User: The target is an Archease domain-containing protein from Actinomycetes.

Target sequence: MSRGHRSLGHTADIVLQAWAPSRDECLAEAVIALVESFADTSGRRAEWSRAADLPAGTDQDTLLAALDEVIFILDTEGAVPVSVRTERTPGGLRLDLGLVALDKVQLTGTPPKAITLHGLRFGRIDSGWSCEVIVDI

Starting nanobody, numbered sequentially along the chain: QVQLVESGGALVQPGGSLRLSCAASGFTVSDYAMRWYRQAPGKEREWVAGMRPKKDRTSYEDSVKGRFTISRDDARNTVYLQMNSLKPEDTAVYYCNVLLHYYYWGQGTQVTVSS

Here is the predicted structure of the unmutated complex.
Amino acid sequence: MSRGHRSLGHTADIVLQAWAPSRDECLAEAVIALVESFADTSGRRAEWSRAADLPAGTDQDTLLAALDEVIFILDTEGAVPVSVRTERTPGGLRLDLGLVALDKVQLTGTPPKAITLHGLRFGRIDSGWSCEVIVDI
Amino acid sequence: QVQLVESGGALVQPGGSLRLSCAASGFTVSDYAMRWYRQAPGKEREWVAGMRPKKDRTSYEDSVKGRFTISRDDARNTVYLQMNSLKPEDTAVYYCNVLLHYYYWGQGTQVTVSS
Repeated sequence: MSRGHRSLGHTADIVLQAWAPSRDECLAEAVIALVESFADTSGRRAEWSRAADLPAGTDQDTLLAALDEVIFILDTEGAVPVSVRTERTPGGLRLDLGLVALDKVQLTGTPPKAITLHGLRFGRIDSGWSCEVIVDI
Repeated sequence: QVQLVESGGALVQPGGSLRLSCAASGFTVSDYAMRWYRQAPGKEREWVAGMRPKKDRTSYEDSVKGRFTISRDDARNTVYLQMNSLKPEDTAVYYCNVLLHYYYWGQGTQVTVSS
């Protein structure tokens, strides 16, 4: 299975889908899918980074925490990740997010307000992992 | 029409305090994330502080943590930056910022910290 993601639009919500051979790769694809649902980051390299420690929990809890951290960074710093690395830790999962200022990228959609818990799915499939996330915009 | 108007910039001595205001019109500040940036002469604009809508979570650039506080007054549709323990390196034009469909910036207010 190759990597991939997509978003499926609606006026009040969008649906993100992501897939990858492993859980942590799928989570990284979901982060990029969220950003690419509203911004064109093509060709952008990270200008600085932030680490975020996600608490231990279910796979769904971890995905929600990761995406909420992206929204937190967008909201407070006006920045978005263009790269994602993961590291397992005793307390859960550490994200290393490579960031770019949003005012340096072209907006292509409505920025996210929140991740909804309704319909959130993250789990194994025949060929790897997939997730589906509804985003309130 | 969206408008952001910063005020409160002044000349202050090191160790002093100053409160900046950003009066917003055309949108409700509590519905959107609000941010402060600054630009010193000859430097790029840099992020200082930001706050999320409605939950009041905040984040600060490392060099201002513990000294600066972002807040807002929803009744006045105004965002504030309280700056304490000011240092000469805080000298800059300060801008507030919001993202709606586009980034909107105010015109800035000059803060000068001079010994």

Every structure here is computed, and all statements about binding are drawn from those models rather than from measurement.

What happens with R to K at position 52 of the nanobody?

Model: Predicted binding is reduced. In CDR2, R52 forms salt bridges with the target's D68 and D75 and lies against its F72. Lysine keeps the D75 and F72 contacts but loses D68, perhaps because its single amino group spans less than arginine's broad tip. The starting design remains the baseline.

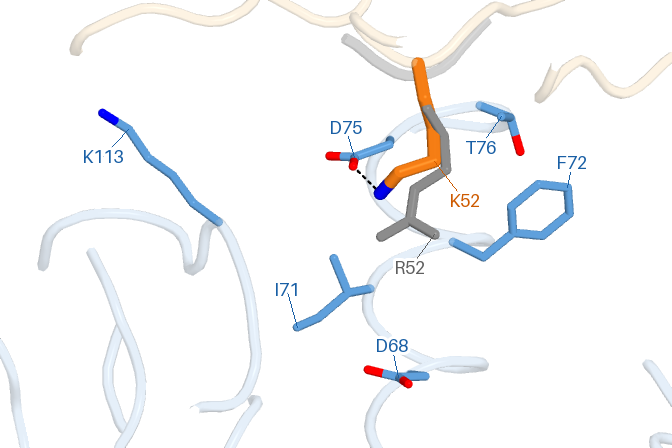
R to K at position 52 near target D68, F72 and D75, with the old side chain gray, the new one orange and target residues blue. Only one of the repeated predictions is pictured each time, with dashes for its possible hydrogen bonds; the text follows the consensus of the predictions, so the two can differ.

User: And R to W at position 57, with T to S at position 58?

Model: This pair is expected to reduce affinity sharply and is dropped. Tryptophan rests on the target's F72 as arginine does, and CDR2 position 58 only grazes that ring either way. These contacts don't explain the loss.

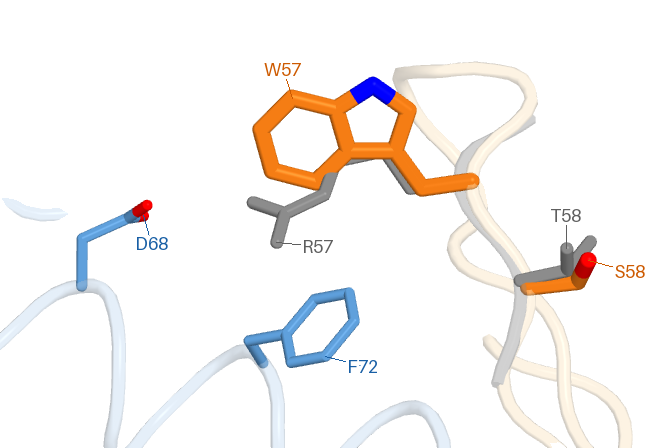
R to W at position 57 and T to S at position 58, with target D68 and F72.

User: What about R to H at position 35?

Model: Predicted binding is greatly reduced, so R35 stays. This CDR1 arginine hydrogen bonds to the backbone of target L74 and D75 and sits against T76 and G78. With histidine, the complex cannot be modelled confidently. The shorter, mostly neutral side chain probably cannot replace those bonds.

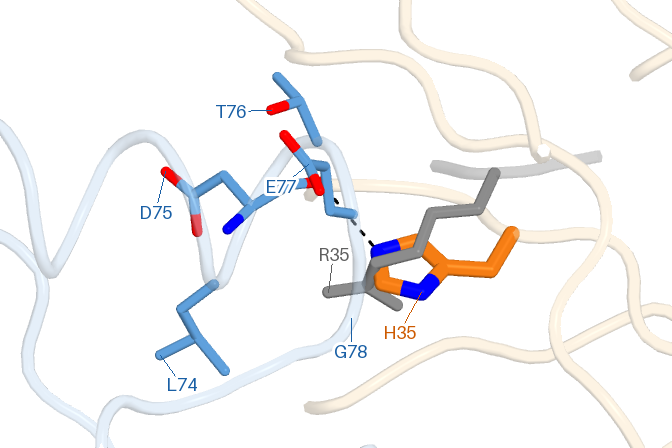
R to H at position 35, beside target L74 through G78.

User: What does Y to Q at position 103 do?

Model: It is expected to enhance affinity greatly, and this variant becomes the baseline. The CDR3 tyrosine hydrogen bonds to the target's G78 backbone and leans on target L102 and D103. Glutamine gives up G78, keeps L102 and hydrogen bonds to D103, suggesting that a flexible amide suits this acidic neighbor better. The binder's R52 also loses its bridge to target D68, so that bridge appears dispensable.

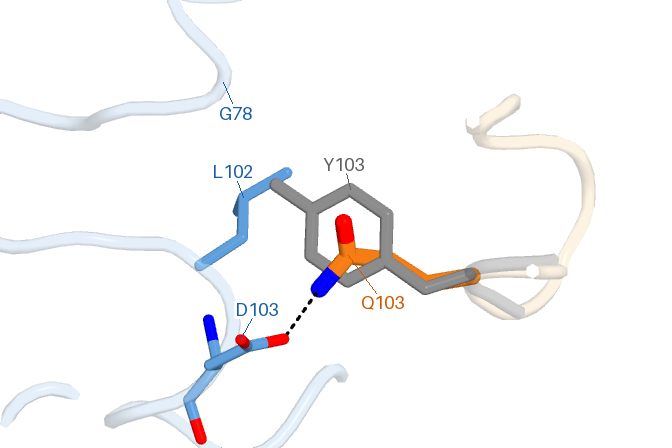
Y to Q at position 103, with target G78, L102 and D103.

User: How about T to V at position 58 and Y to F at position 102?

Model: Predicted binding is essentially unchanged, and neither edit is kept. Each removes a hydroxyl at the fringe of the interface. Valine skims target F72 and T76 like threonine, while phenylalanine loses tyrosine's faint contact with target L107. Elsewhere, the binder's R57 gains a salt bridge to target E69, without a net benefit.

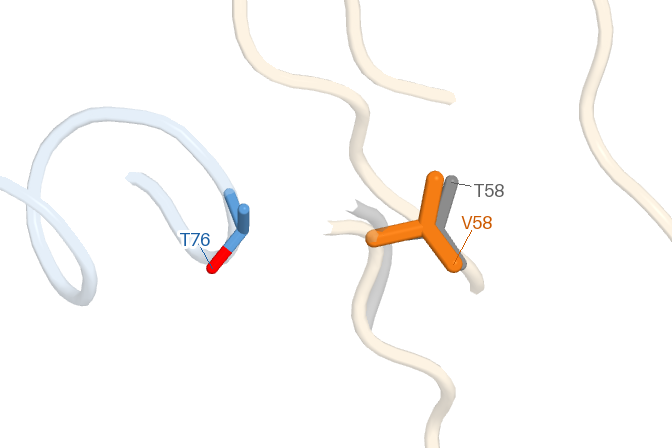
T to V at position 58, near target T76.

User: What comes of R to M at position 52 with P to A at position 53?

Model: Predicted binding is improved, making this the baseline. Methionine gives up the salt bridge to target D75 but still lies against F72 and D75. Alanine loses proline's slight touch on D75, and the binder's G50 gains a backbone-to-backbone hydrogen bond with target T76. A greasy side chain may suit F72, and removing proline may let CDR2 settle closer, but the two effects cannot be separated.

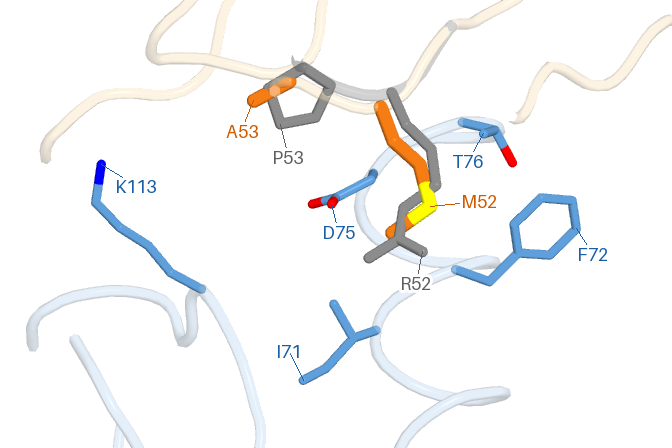
R to M at position 52 and P to A at position 53, near target I71, F72, D75 and T76.

User: And A to G at position 33, together with Y to M at position 102?

Model: The pair is expected to enhance affinity, and both edits join the baseline. Glycine in CDR1 only brushes target D75, where alanine rests against it, and methionine is as marginal to target L107 as tyrosine. The gains appear elsewhere: binder Y32 meets target K113, binder L99 meets L74, and the backbone of binder A53 hydrogen bonds to D75. Losing a methyl may allow a closer fit, though neither edit is tested alone.

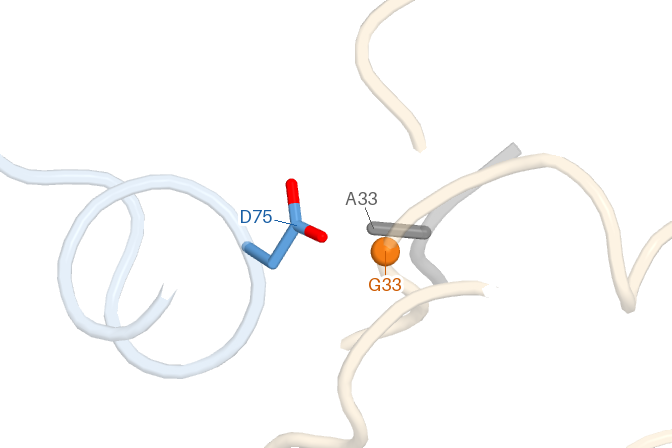
A to G at position 33, beside target D75.

User: What about R to I at position 35 and G to A at position 50?

Model: Predicted binding is heavily reduced, with no reliable placement on the target, so the baseline stands. Isoleucine cannot supply arginine's hydrogen bonds to target L74 and D75, and alanine adds a methyl where the binder's backbone meets target T76. Either could be responsible.

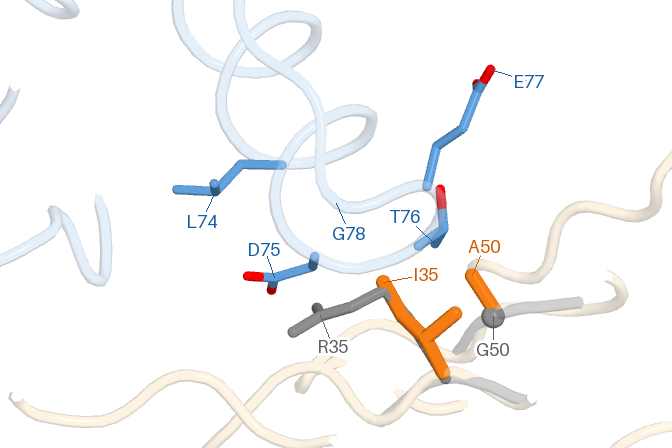
R to I at position 35 and G to A at position 50, laid onto the earlier pose beside target L74 through G78.

User: How does R to P at position 57 fare?

Model: It is expected to reduce affinity and is not kept. In the current baseline, R57 forms a salt bridge with target E69 and rests on F72. Proline retains only the F72 contact, and its rigid ring may also constrain CDR2.

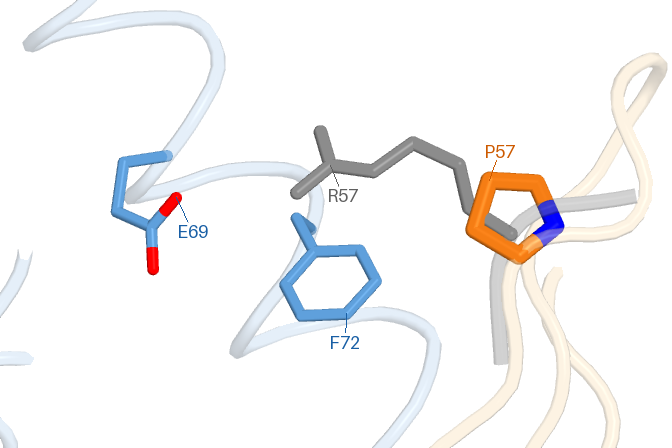
R to P at position 57, with target E69 and F72.

User: And M to K at position 52, with M to R at position 102?

Model: Predicted binding is about the same, so both methionines stay. M52 now touches target I71, F72 and D75. Lysine loses I71 but forms a salt bridge with D75, possibly an even trade of nonpolar contact for charge pairing. Arginine, like methionine, hardly reaches target L107.

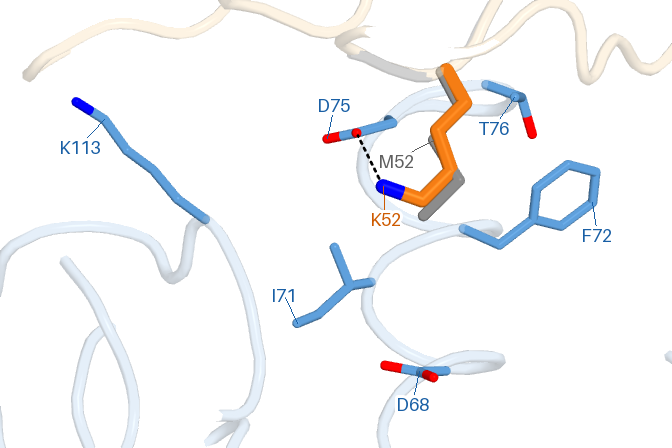
M to K at position 52, near target I71, F72 and D75.

User: What of R to N at position 57 plus H to M at position 101?

Model: Predicted binding is effectively unchanged, and so is the baseline. Asparagine keeps target F72 but loses the E69 bridge, while methionine in CDR3 grazes target T110 as well as the L107 that histidine skims. Unless methionine compensates, the bridge matters little, which would point to rigidity as proline's drawback.

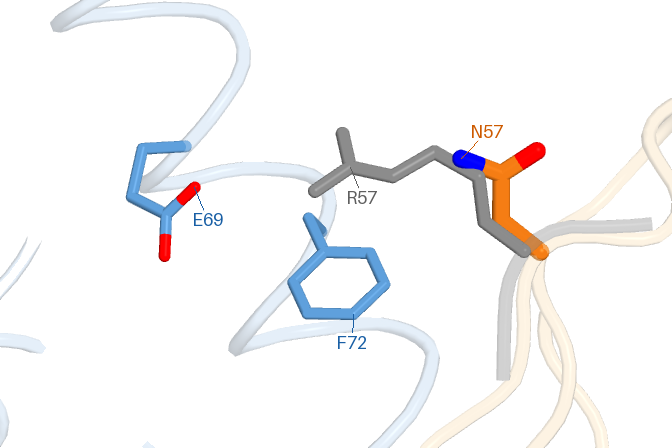
R to N at position 57, with target E69 and F72.

User: What happens with R to H at position 35 and L to Q at position 99?

Model: This variant is expected to reduce affinity severely and is discarded. Its position on the target is uncertain. In the baseline, CDR3's L99 nestles against target L74, L102 and P111, a nonpolar patch that glutamine may suit poorly. However, histidine at 35 is damaging alone in the starting design, so glutamine's share is unknown.

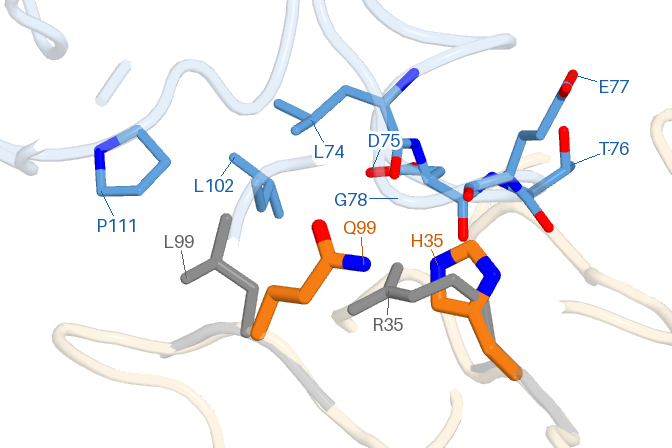
R to H at position 35 and L to Q at position 99, laid onto the earlier pose near target L74 through G78, L102 and P111.

User: And G to L at position 50 by itself?

Model: Predicted binding is greatly reduced, so glycine stays. G50 hydrogen bonds to target T76 backbone to backbone, and with leucine no dependable complex emerges. So close an approach probably leaves no room for a bulky side chain.

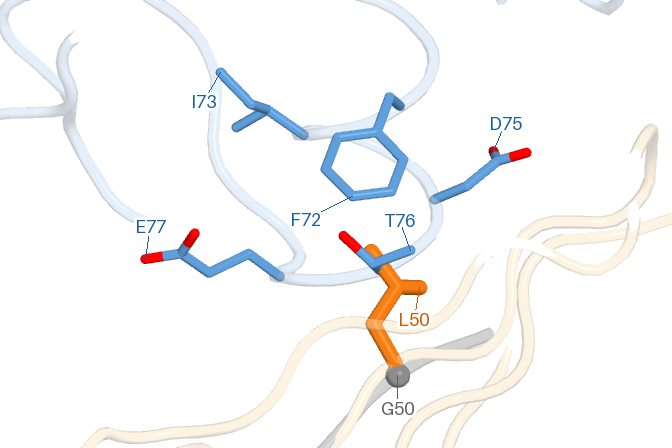
G to L at position 50, laid onto the earlier pose near target F72, D75 and T76.

User: How about G to H at position 33 with R to Q at position 35?

Model: Affinity is expected to be much reduced, and neither edit is adopted. The model cannot seat this variant with confidence. Histidine may crowd target D75, which glycine just touches, while glutamine can donate hydrogen bonds but lacks arginine's reach and charge. Their separate effects are unresolved.

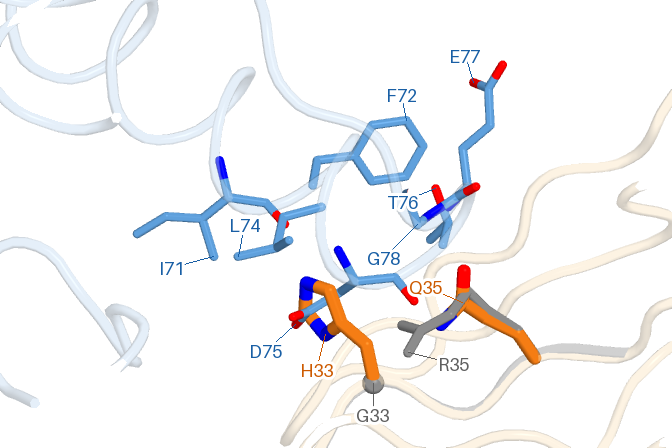
G to H at position 33 and R to Q at position 35, laid onto the earlier pose near target L74 through G78.

User: What does Y to D at position 32 do?

Model: Predicted binding is more or less unchanged, and Y32 stays in CDR1. Aspartate replaces tyrosine's packing against target K113 with a salt bridge, and the backbone of binder D31 gains a hydrogen bond to K113. These may merely offset the lost ring contact and the cost of stripping water from charged groups.

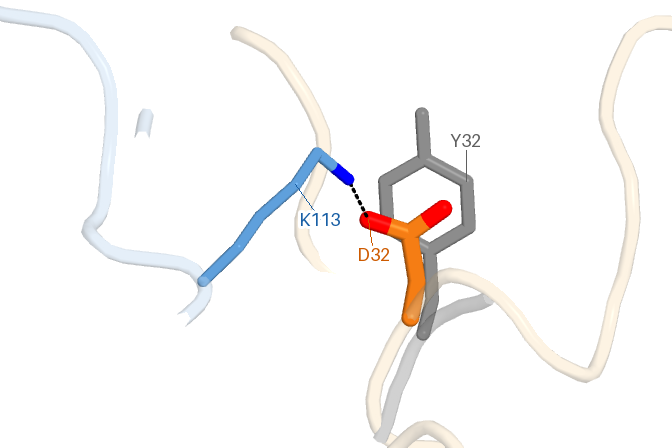
Y to D at position 32, beside target K113.

User: And R to H at position 35 alone, on the current baseline?

Model: Predicted binding is again sharply reduced, and the edit is dropped. R35 lies along target D75 through G78 and bonds to the L74 and D75 backbone, whereas histidine leaves no convincing complex. The contacts gained elsewhere apparently cannot make up for it.

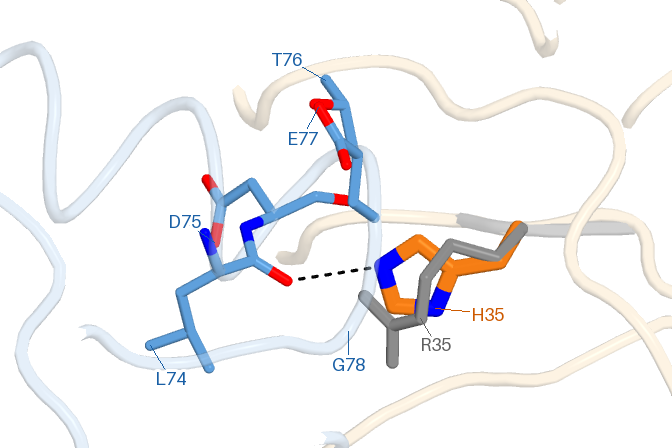
R to H at position 35, with target L74 through G78.

User: What about G to N at position 33 and G to N at position 50?

Model: Together they are expected to reduce affinity greatly, so both glycines remain. The variant has no trustworthy bound arrangement. Added side chains where the binder approaches target D75 and T76 plausibly cause crowding, though either edit could suffice.

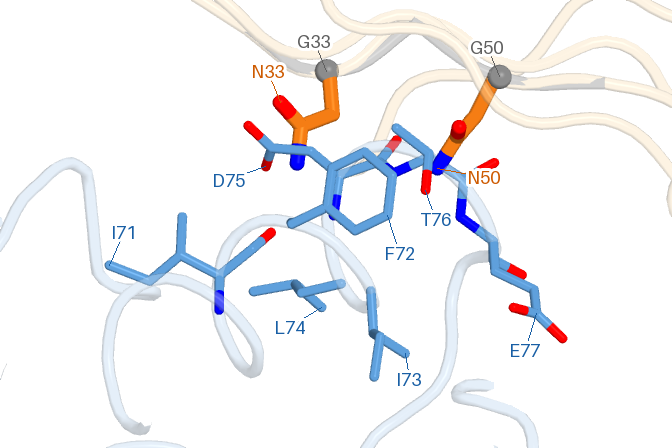
G to N at positions 33 and 50, laid onto the earlier pose near target F72, D75 and T76.

User: Which design is best overall?

Model: The current baseline, carrying G33, M52, A53, M102 and Q103. Its predicted binding is greatly improved over the start, and its interface is modelled confidently.

Final sequence: QVQLVESGGALVQPGGSLRLSCAASGFTVSDYGMRWYRQAPGKEREWVAGMMAKKDRTSYEDSVKGRFTISRDDARNTVYLQMNSLKPEDTAVYYCNVLLHMQYWGQGTQVTVSS

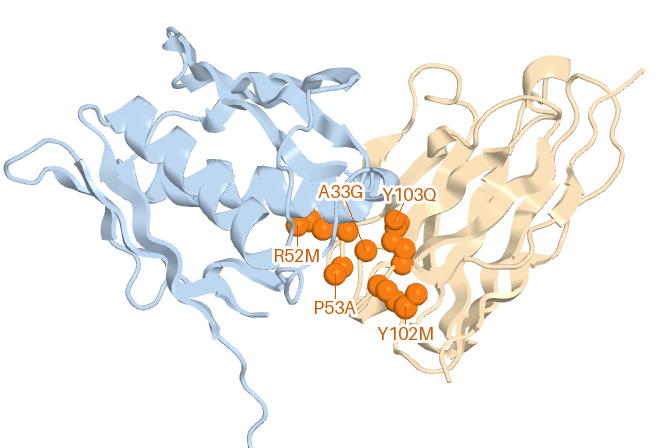
The whole final complex, with the target pale blue, the binder pale orange and side chains that differ from the start as orange spheres.

User: What does this target want from a binder?

Model: The predictions favor a close fit against the target's L74 through G78, held largely by hydrogen bonds to its backbone. Binder R35 and G50 appear central, since every variant replacing either has far weaker predicted binding. Framework Y37 and W47 bond to the backbone of target E77 and T76, though neither is varied.

Around this core, the models favor glutamine at binder position 103 facing target D103, and, as paired edits, M52 with A53 and G33 with M102. Binder L99 covers a nonpolar patch, while M52, R57 and S59 meet target F72. Positions 32 and 102 appear tolerant, and an extra salt bridge does not by itself promise a predicted gain.

The predictions argue against replacing R35, adding bulk at 33 or 50, and placing proline at 57 or pairing W57 with S58.